# Designing an antibody Fv against a Haloarcula DUF7344 protein

The binder covers a mostly helical surface of the DUF7344 domain-containing protein from Haloarcula sp. Atlit-7R. Exposed leucines lie beside a run of histidines, flanked by arginines and aspartates.

Target sequence: MTNRSAFPELSDTEYHSLLSSKRRRATLVALADQEHPVDLTDLAVAVGAHETNTPASEVAVDDLVVLSLHHHHLPKMNDLGVLDYDPKTKRVR

Starting design: VH: QVQLQQSGAELVRAGSSVKMSCKASGYTFTDSSMNWVKQRPGQGLEWIGYINSDTSITSYNEKFKGKTTLTVDRSSSTAYMQLRSLTSEDAAVYFCARGPEFTDDDEYPGLESWGQGTTLTVSS VL: DIQMTQTTSSLSASLGDRVTISCRASQDISNYVNWYQQKPDGTVKLLIYYTSNLQSGVPSRFSGSGSGTDYSLTISNLEHEDIATYFCQQYRSLPFTFGGGTKLEIK

Structure prediction before any mutation:
């Protein structure tokens, strides 16, 4: 996830921008562990679990995590080309 | 100075649609969300939803999801809300409000700046 | 939906008084509370965000406190400009919801 060679198509600036957010780093970890496509709500639970060091089975959906992923982080990561996010279906492919 | 200038009062027949506007100035329009809030006497304030002004991605209060459509015109820094199939329950004052900036800090300040409101009256 | 309750709908106080406006959530909202002021002409402004942070440009005589389900807005040294209706708002969970408002009058 944090290996520079995992993102060879990104410029150095884009790579640092991708990883400058703790939530984007948690998102990358969560996606590596998920069966794709991943629904936004399931991703938000996994991200919340990672951020709180809590088993995902014990994490309720945090709507603020959902909103930040939906409106900010996933669109940004999609624009960088590191994932494919469809805001209409709310799925990461 | 941040300003949100809303369109004028509307008198509209039941069953029809209305589209009201919220023109923003004094900040970079694409850096914030635009929120919409309904105020009826006796019902208090209700959050309708918001739209990311840069991406047009929306989040709605489920109560309003079939009733409302939020859009933006980035070239004019204007947000729009369309209400469809109007009934007397839709008669209210509607506010636009500048919401939290979507940044890497994941902070959620409140609705920092509000428009003056648009009064909607629905005739039978 | 998380219900926000302001049991006092109307409050009357004297200039210079200290008043406290209460807001109770139907469940723990972890300090995700904002407070808004609506003047009689209908204009709305943000006063306090995240329970206790004072918005830029708001007089320091406004303060917020609380935790869990119980939150309050305190106004010290009341002035004529404080005539308004005050709303709490939770943003812990969608849909974001407001309290019913507390109308403050100066006698």
């Amino acid at each position: 996830m944090t290996n520079r060679s995992a993102f060879p198509e990104l410029s150095d600036t884009e790579y640092h921008s991708l990883l400058s957010s703790k939530r984007r780093r948690a998102t990358l970890v969560a996606l590596a562990d998920q069966e794709h496509p991943v629904d936004l709500t399931d991703l938000a639970v996994a991200v919340g679990a990672h951020e709180t060091n809590t088993p995902a089975s014990e994490v309720a959906v945090d709507d603020l995590v959902v909103l930040s992923l939906h409106h900010h982080h996933l669109p940004k990561m999609n624009d960088l080309g590191v994932l494919d996010y469809d805001p209409k279906t709310k799925r990461v492919r | 100075q941040v300003q949100l200038q809303q369109s004028g009062a509307e008198l509209v027949r039941a069953g029809s649609s209305v589209k009201m506007s919220c023109k923003a100035s004094g900040y970079t329009f694409t850096d914030s969300s635009m929120n919409w809030v309904k105020q009826r006497p006796g019902q208090g304030l209700e959050w309708i939803g918001y739209i990311n002004s840069d991406t047009s991605i929306t989040s709605y209060n489920e109560k309003f999801k079939g009733k409302t459509t939020l859009t933006v015109d980035r070239s004019s820094s204007t947000a729009y809300m369309q209400l469809r199939s109007l009934t007397s329950e839709d008669a209210a004052v509607y506010f636009c409000a500048r919401g939290p900036e979507f940044t890497d800090d994941d902070e959620y300040p409140g609705l920092e700046s509000w428009g003056q409101g648009t009064t909607l009256t629905v005739s039978s | 939906d998380i219900q926000m309750t302001q049991t006092t709908s109307s409050l009357s106080a004297s200039l210079g008084d200290r008043v406290t406006i209460s807001c109770r959530a139907s469940q723990d909202i972890s300090n995700y509370v904002n407070w808004y002021q609506q003047k009689p002409d209908g204009t709305v402004k943000l006063l306090i965000y995240y329970t206790s942070n004072l918005q830029s440009g708001v007089p320091s005589r406004f303060s917020g406190s609380g935790s869990g389900t119980d939150y309050s807005l305190t106004i010290s040294n009341l002035e004529h400009e404080d005539i308004a209706t005050y709303f709490c708002q939770q943003y812990r969970s969608l849909p974001f919801t407001f309290g019913g408002g507390t109308k403050l009058e100066i006698k």

All structures, and all judgments of whether binding changes, are computed rather than measured. Numbering is sequential along each chain. Binder residues are marked heavy or light, and unmarked residues belong to the target. Each trial is built on and compared with the best design so far, and only improvements carry forward.

Trial 1. Heavy tyrosine 50 to asparagine accompanies heavy aspartate 104 to serine. The tyrosine rests against Leu67 and His71; the aspartate forms a salt bridge with Arg24, touches Ser21 and hydrogen-bonds to Ser20 and His72. Given these mutations, the model expects greatly diminished binding. No reliable placement emerges, and losing either the ring or the charge could be responsible.

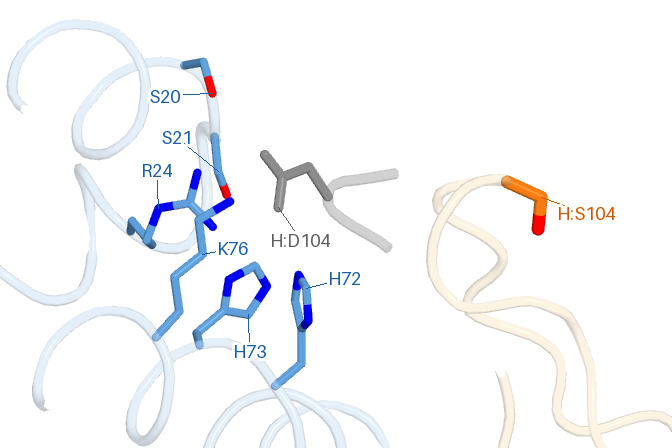
Heavy aspartate 104 to serine, overlaid on the earlier pose near Arg24 and His72, with the old side chain gray, the new one orange and target residues blue. Each close-up shows one of several predicted models, with close polar atoms joined by dashes; some don't hold up in repeat predictions, and the text doesn't count them.

Trial 2. Heavy aspartate 54 to glycine joins heavy phenylalanine 102 to tyrosine. The aspartate has no lasting contact; the phenylalanine lies against His71 and His72, with a backbone hydrogen bond to the latter. Predicted affinity after these mutations is improved, and both are kept. Heavy Tyr102 retains that bond and covers Leu67, Ser68 and His71, although heavy Asp104 leaves Ser20 and Ser21. The broader coverage may help, but the glycine could also contribute.

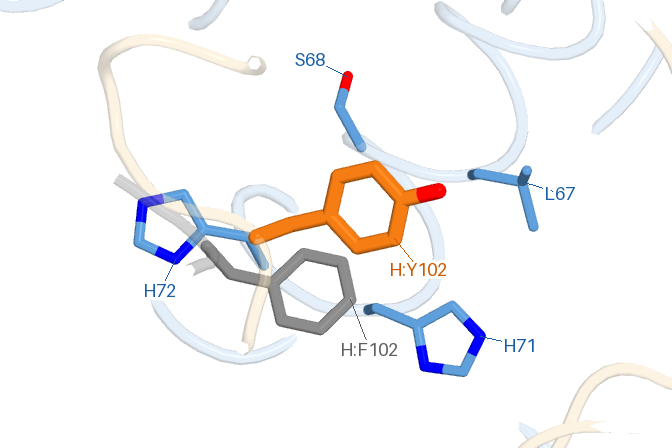
Heavy phenylalanine 102 to tyrosine, with Leu67, Ser68, His71 and His72.

Trial 3. The mutations are heavy isoleucine 57 to arginine, light tyrosine 32 to methionine and light arginine 92 to asparagine. The isoleucine nestles among His70, His71, Pro75 and Pro87; both light residues touch Leu64, and light Arg92 pairs with Asp62. The variant's affinity is estimated to be far lower than that of the best design so far. Its position is uncertain. Charge in the isoleucine's niche and a lost salt bridge are both plausible causes.

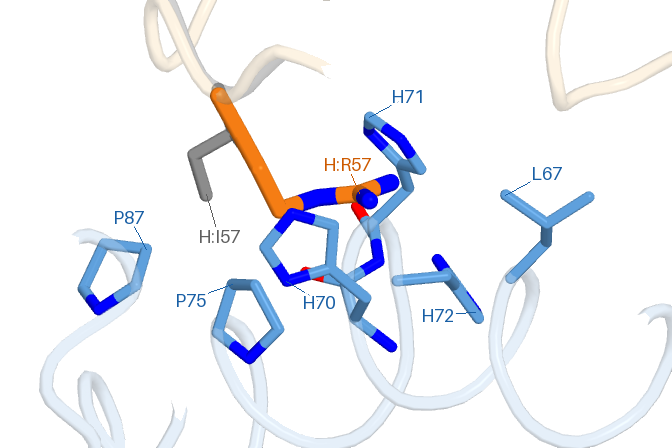
Heavy isoleucine 57 to arginine, overlaid on the earlier pose near His70, His71, Pro75 and Pro87.

Trial 4. Heavy tyrosine 102 to methionine and heavy aspartate 104 to serine replace the ring on Leu67, Ser68 and His71 and the acid holding Arg24 and His72. With these mutations, predicted affinity falls sharply. The methionine keeps only a backbone bond to His72, which the serine merely grazes. Heavy Asp106 also loses its bonds to Arg23 and His73, suggesting a wider disturbance of CDR-H3.

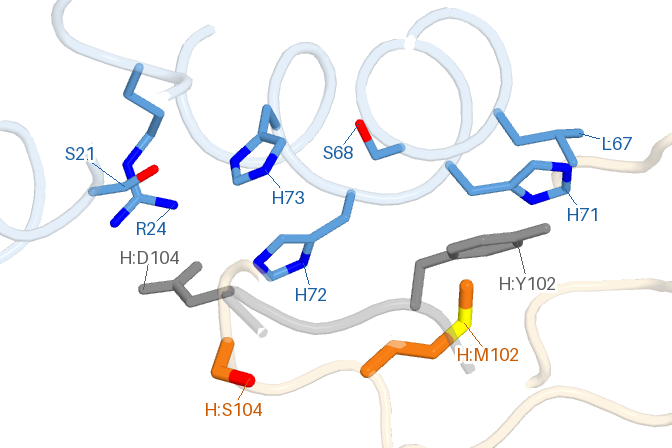
Heavy tyrosine 102 to methionine and heavy aspartate 104 to serine, with Arg24, Leu67 and His72.

Trial 5. Heavy aspartate 104 to glutamate comes with light tyrosine 32 to asparagine and light leucine 94 to valine. The aspartate holds Arg24 and His72, the tyrosine meets Leu64, and the leucine meets Asp63 and Leu67. According to the prediction, the binder becomes worse at holding the target. The glutamate bridges Arg24 and Lys76 but loses His72, the asparagine hardly reaches Leu64, and the valine preserves the leucine's contacts. An extra salt bridge apparently cannot offset the poorer fit.

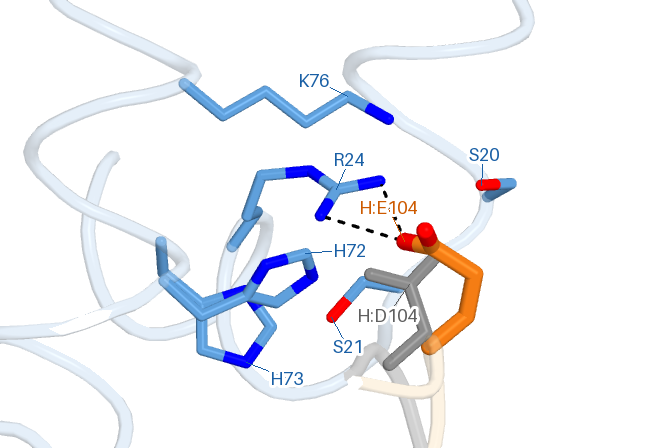
Heavy aspartate 104 to glutamate, with Arg24, His72 and Lys76.

Trial 6. Light leucine 94 to tyrosine changes a CDR-L3 residue lying against Asp63 and Leu67. Owing to this mutation, the modelled complex weakens greatly. The tyrosine keeps Asp63, including a backbone hydrogen bond, but loses Leu67. Its ring probably fits poorly where a compact aliphatic side chain sits well.

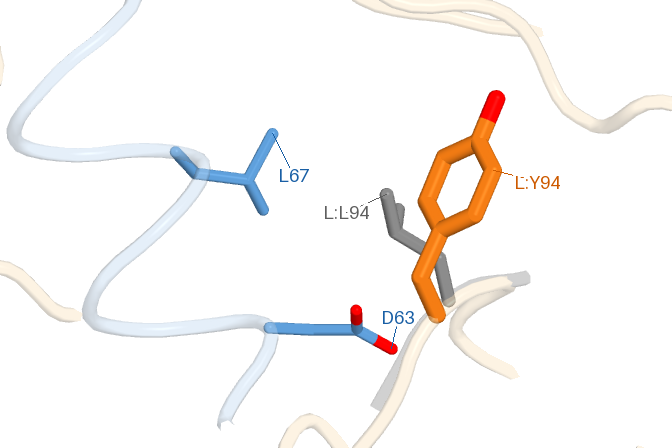
Light leucine 94 to tyrosine, with Asp63 and Leu67.

Trial 7. Heavy serine 33 to glycine, heavy tyrosine 108 to phenylalanine and heavy glycine 110 to asparagine alter residues currently without steady contacts. Given these mutations, the model expects improved binding, and all are kept. Heavy Phe108 settles against Leu67, while the other two remain off the target. Dropping the hydroxyl may suit this nonpolar surface, though the three effects cannot be separated.

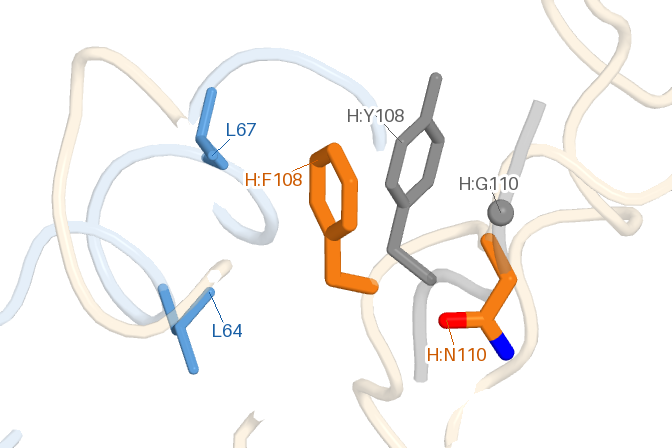
Heavy tyrosine 108 to phenylalanine and heavy glycine 110 to asparagine, with Leu64 and Leu67.

Trial 8. Heavy serine 56 to glycine and heavy proline 109 to valine also replace residues lacking stable contacts. Computed affinity afterward is essentially unchanged. The valine brushes Leu67 and heavy Phe108 gains Ser68 and His71, without evident benefit.

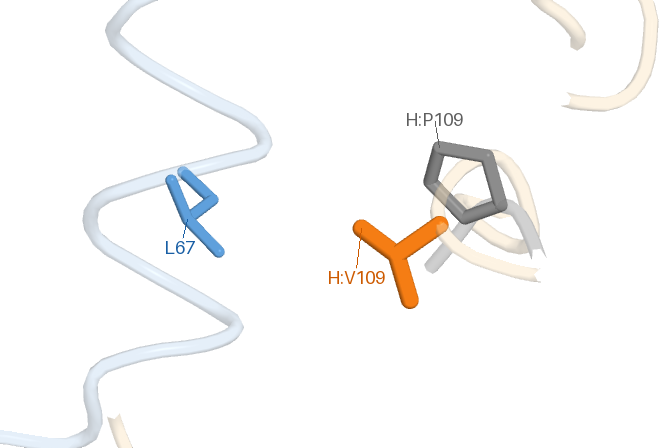
Heavy proline 109 to valine, with Leu67.

Trial 9. Light tyrosine 32 to leucine replaces the CDR-L1 ring against Leu64. The variant's affinity is estimated to be close to that of the best design so far. The leucine maintains the contact, suggesting that nonpolar bulk suffices here.

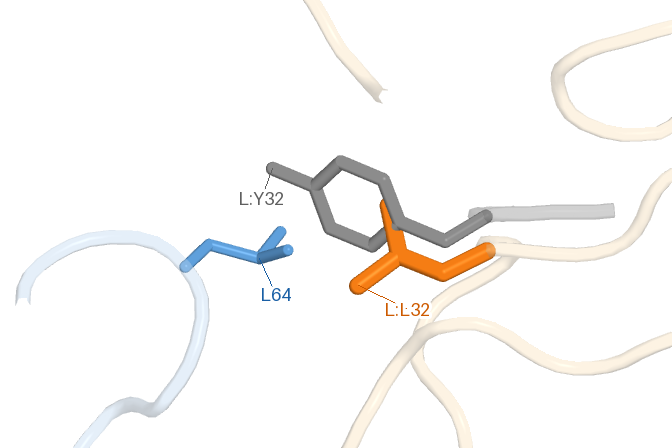
Light tyrosine 32 to leucine, with Leu64.

Trial 10. The mutations are heavy tyrosine 102 to leucine, heavy aspartate 104 to glutamine and light arginine 92 to asparagine. The tyrosine now covers Ser68, His71 and His72, the aspartate pairs with Arg24, and the arginine with Asp62. With these mutations, predicted affinity falls steeply. No dependable pose results, plausibly because a ring and charges on both flanks disappear together.

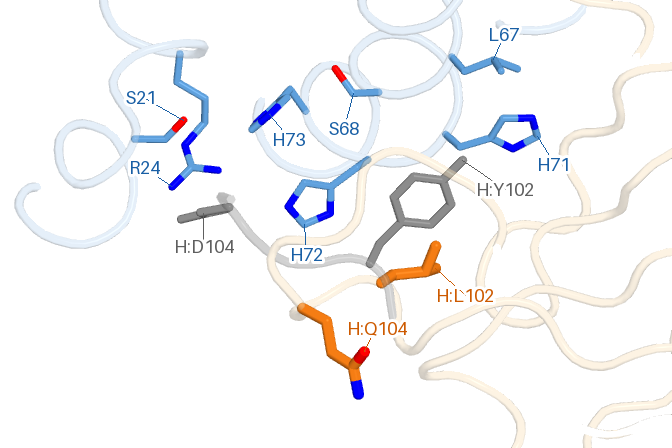
Heavy tyrosine 102 to leucine and heavy aspartate 104 to glutamine, overlaid on the earlier pose near Arg24, His71 and His72.

Trial 11. Heavy isoleucine 57 to tyrosine joins light serine 93 to asparagine and light phenylalanine 96 to leucine. The isoleucine occupies its histidine and proline niche, the serine grazes Asp63, and the phenylalanine touches Leu67. According to the prediction, the binder becomes much worse at holding the target. New contacts cannot be assigned reliably, but crowding of the niche is one possible cause.

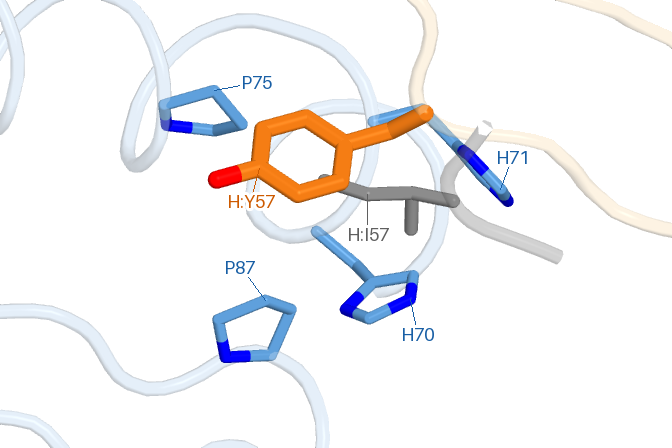
Heavy isoleucine 57 to tyrosine, with His70, His71, Pro75 and Pro87.

Trial 12. Light phenylalanine 96 to valine shortens a side chain touching Leu67. After this mutation, the modelled complex stays about as strong as before. The valine makes no steady contact, so the ring seems dispensable, perhaps because other residues also cover Leu67.

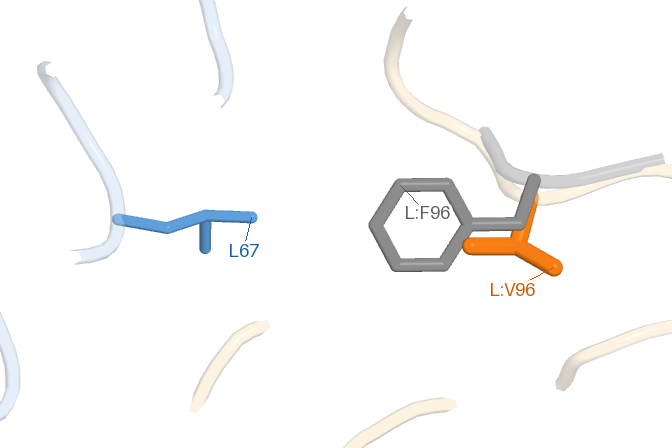
Light phenylalanine 96 to valine, with Leu67.

Trial 13. The mutations are heavy threonine 58 to isoleucine, heavy aspartate 104 to arginine and light phenylalanine 96 to glutamate. The threonine's backbone bonds to His70, the aspartate engages Ser21, Arg24 and His72, and the phenylalanine meets Leu67. Given these mutations, the model expects severely diminished binding. The backbone bond survives, but neither new charged residue engages the target, and heavy Asp106 loses its bonds to Arg23 and His73. Repulsion from the target's arginines is a likely factor, as is an acid near Leu67.

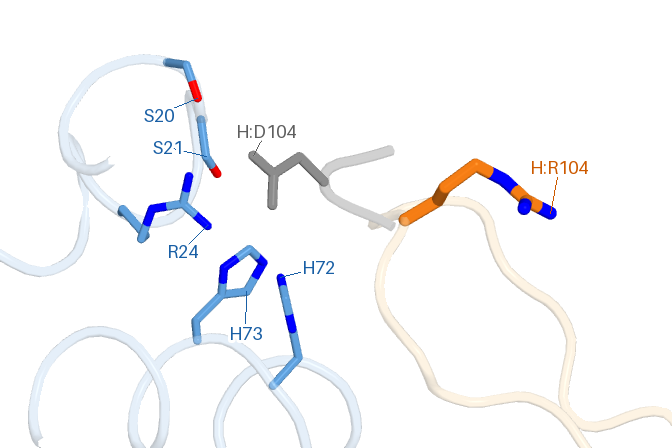
Heavy aspartate 104 to arginine, with Ser21, Arg24 and His72.

Trial 14. Heavy glycine 99 to alanine adds a methyl group at the base of CDR-H3, where there is no steady target contact. Predicted affinity after this mutation is improved, and it is kept. The alanine also stays off the target, so contacts do not explain the gain. It may restrict the loop's flexibility.

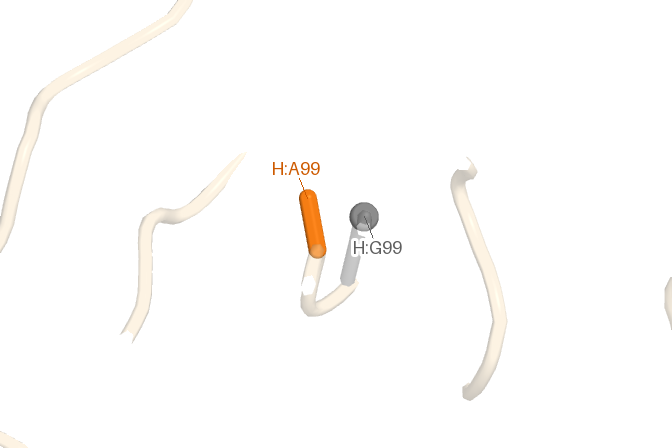
Heavy glycine 99 to alanine, with no target residue near enough to draw.

Trial 15. Heavy serine 59 to glutamine accompanies heavy threonine 103 to glutamate. The serine hydrogen-bonds to His71, and the threonine skims His72. The variant's affinity is estimated to be far below that of the best design so far. The glutamate engages Arg24 and His72, but the glutamine trades His71 for Leu67, while heavy Thr58 and heavy Asp106 lose their bonds to His70 and His73. The histidine bonds probably matter more than their replacements.

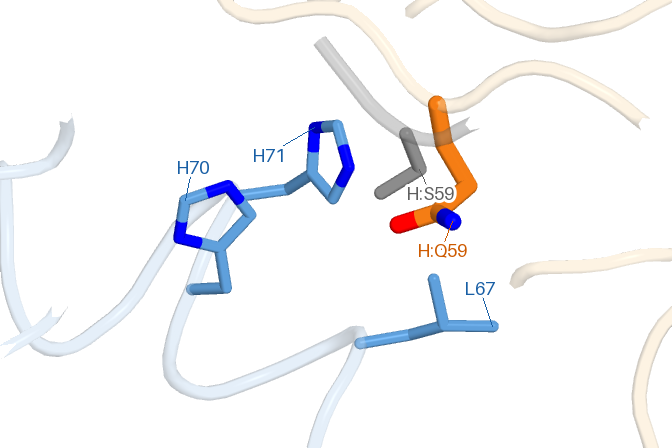
Heavy serine 59 to glutamine, with Leu67, His70 and His71.

Trial 16. Light serine 93 to isoleucine enlarges a residue that just brushes Asp63. With this mutation, predicted affinity stays about where it was. The isoleucine makes equally little contact, suggesting a peripheral position.

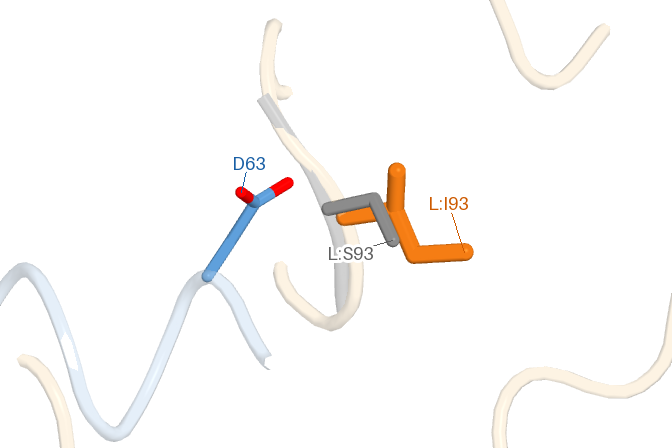
Light serine 93 to isoleucine, with Asp63.

Trial 17. The mutations are heavy serine 59 to proline, heavy aspartate 106 to tyrosine and light leucine 94 to isoleucine. The serine bonds to His71, the aspartate engages Arg23, Ser68 and His73, and the leucine meets Asp63 and Leu67. Owing to these mutations, the modelled complex weakens drastically. No trustworthy arrangement is found; removing the serine's hydroxyl and the aspartate's charge could both contribute.

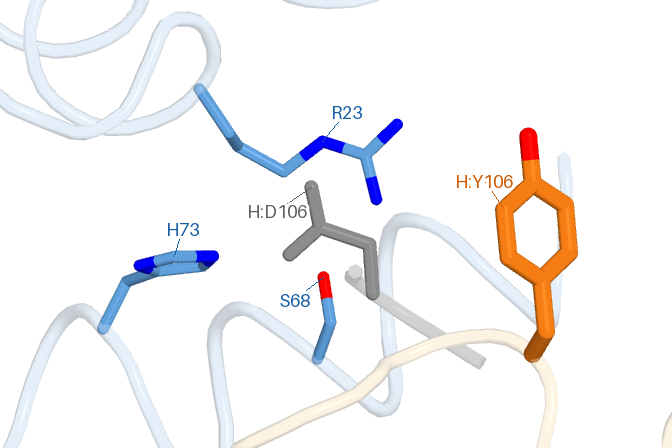
Heavy aspartate 106 to tyrosine, overlaid on the earlier pose near Arg23, Ser68 and His73.

The best design overall comes from trial 14 and carries heavy Gly33, heavy Gly54, heavy Ala99, heavy Tyr102, heavy Phe108 and heavy Asn110. It is predicted to bind far better than the start, with a confidently modelled interface.

Final design: VH: QVQLQQSGAELVRAGSSVKMSCKASGYTFTDSGMNWVKQRPGQGLEWIGYINSGTSITSYNEKFKGKTTLTVDRSSSTAYMQLRSLTSEDAAVYFCARAPEYTDDDEFPNLESWGQGTTLTVSS VL: DIQMTQTTSSLSASLGDRVTISCRASQDISNYVNWYQQKPDGTVKLLIYYTSNLQSGVPSRFSGSGSGTDYSLTISNLEHEDIATYFCQQYRSLPFTFGGGTKLEIK

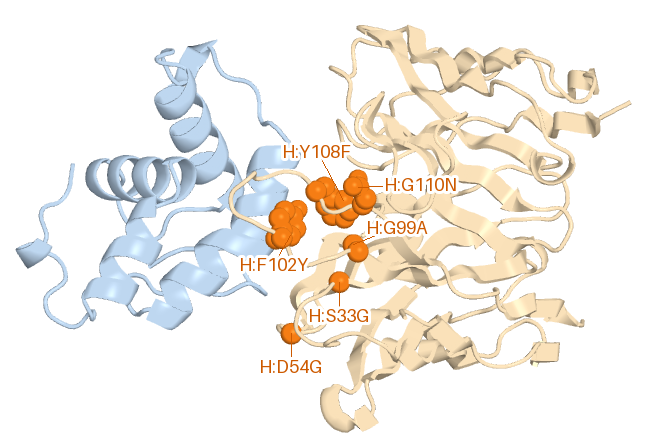
The final complex, with the target pale blue, the binder pale orange and side chains that differ from the start as orange spheres.

The predictions favor short acids at heavy 104 and heavy 106, facing Arg24, Arg23 and the nearby histidines. Along the histidine run, they favor tyrosines at heavy 50 and heavy 102, isoleucine at heavy 57 and a small hydrogen-bonding side chain at heavy 59. Leu64 and Leu67 suit nonpolar cover from light Leu94, heavy Phe108 and tyrosine or leucine at light 32, while light Arg92 complements Asp62. Behind the interface, alanine is preferred to glycine at heavy 99.

The predictions argue against tyrosine at light 94. They also disfavor neutralizing or reversing the paired charges and enlarging heavy 57 or heavy 59, although that evidence comes from combined mutations.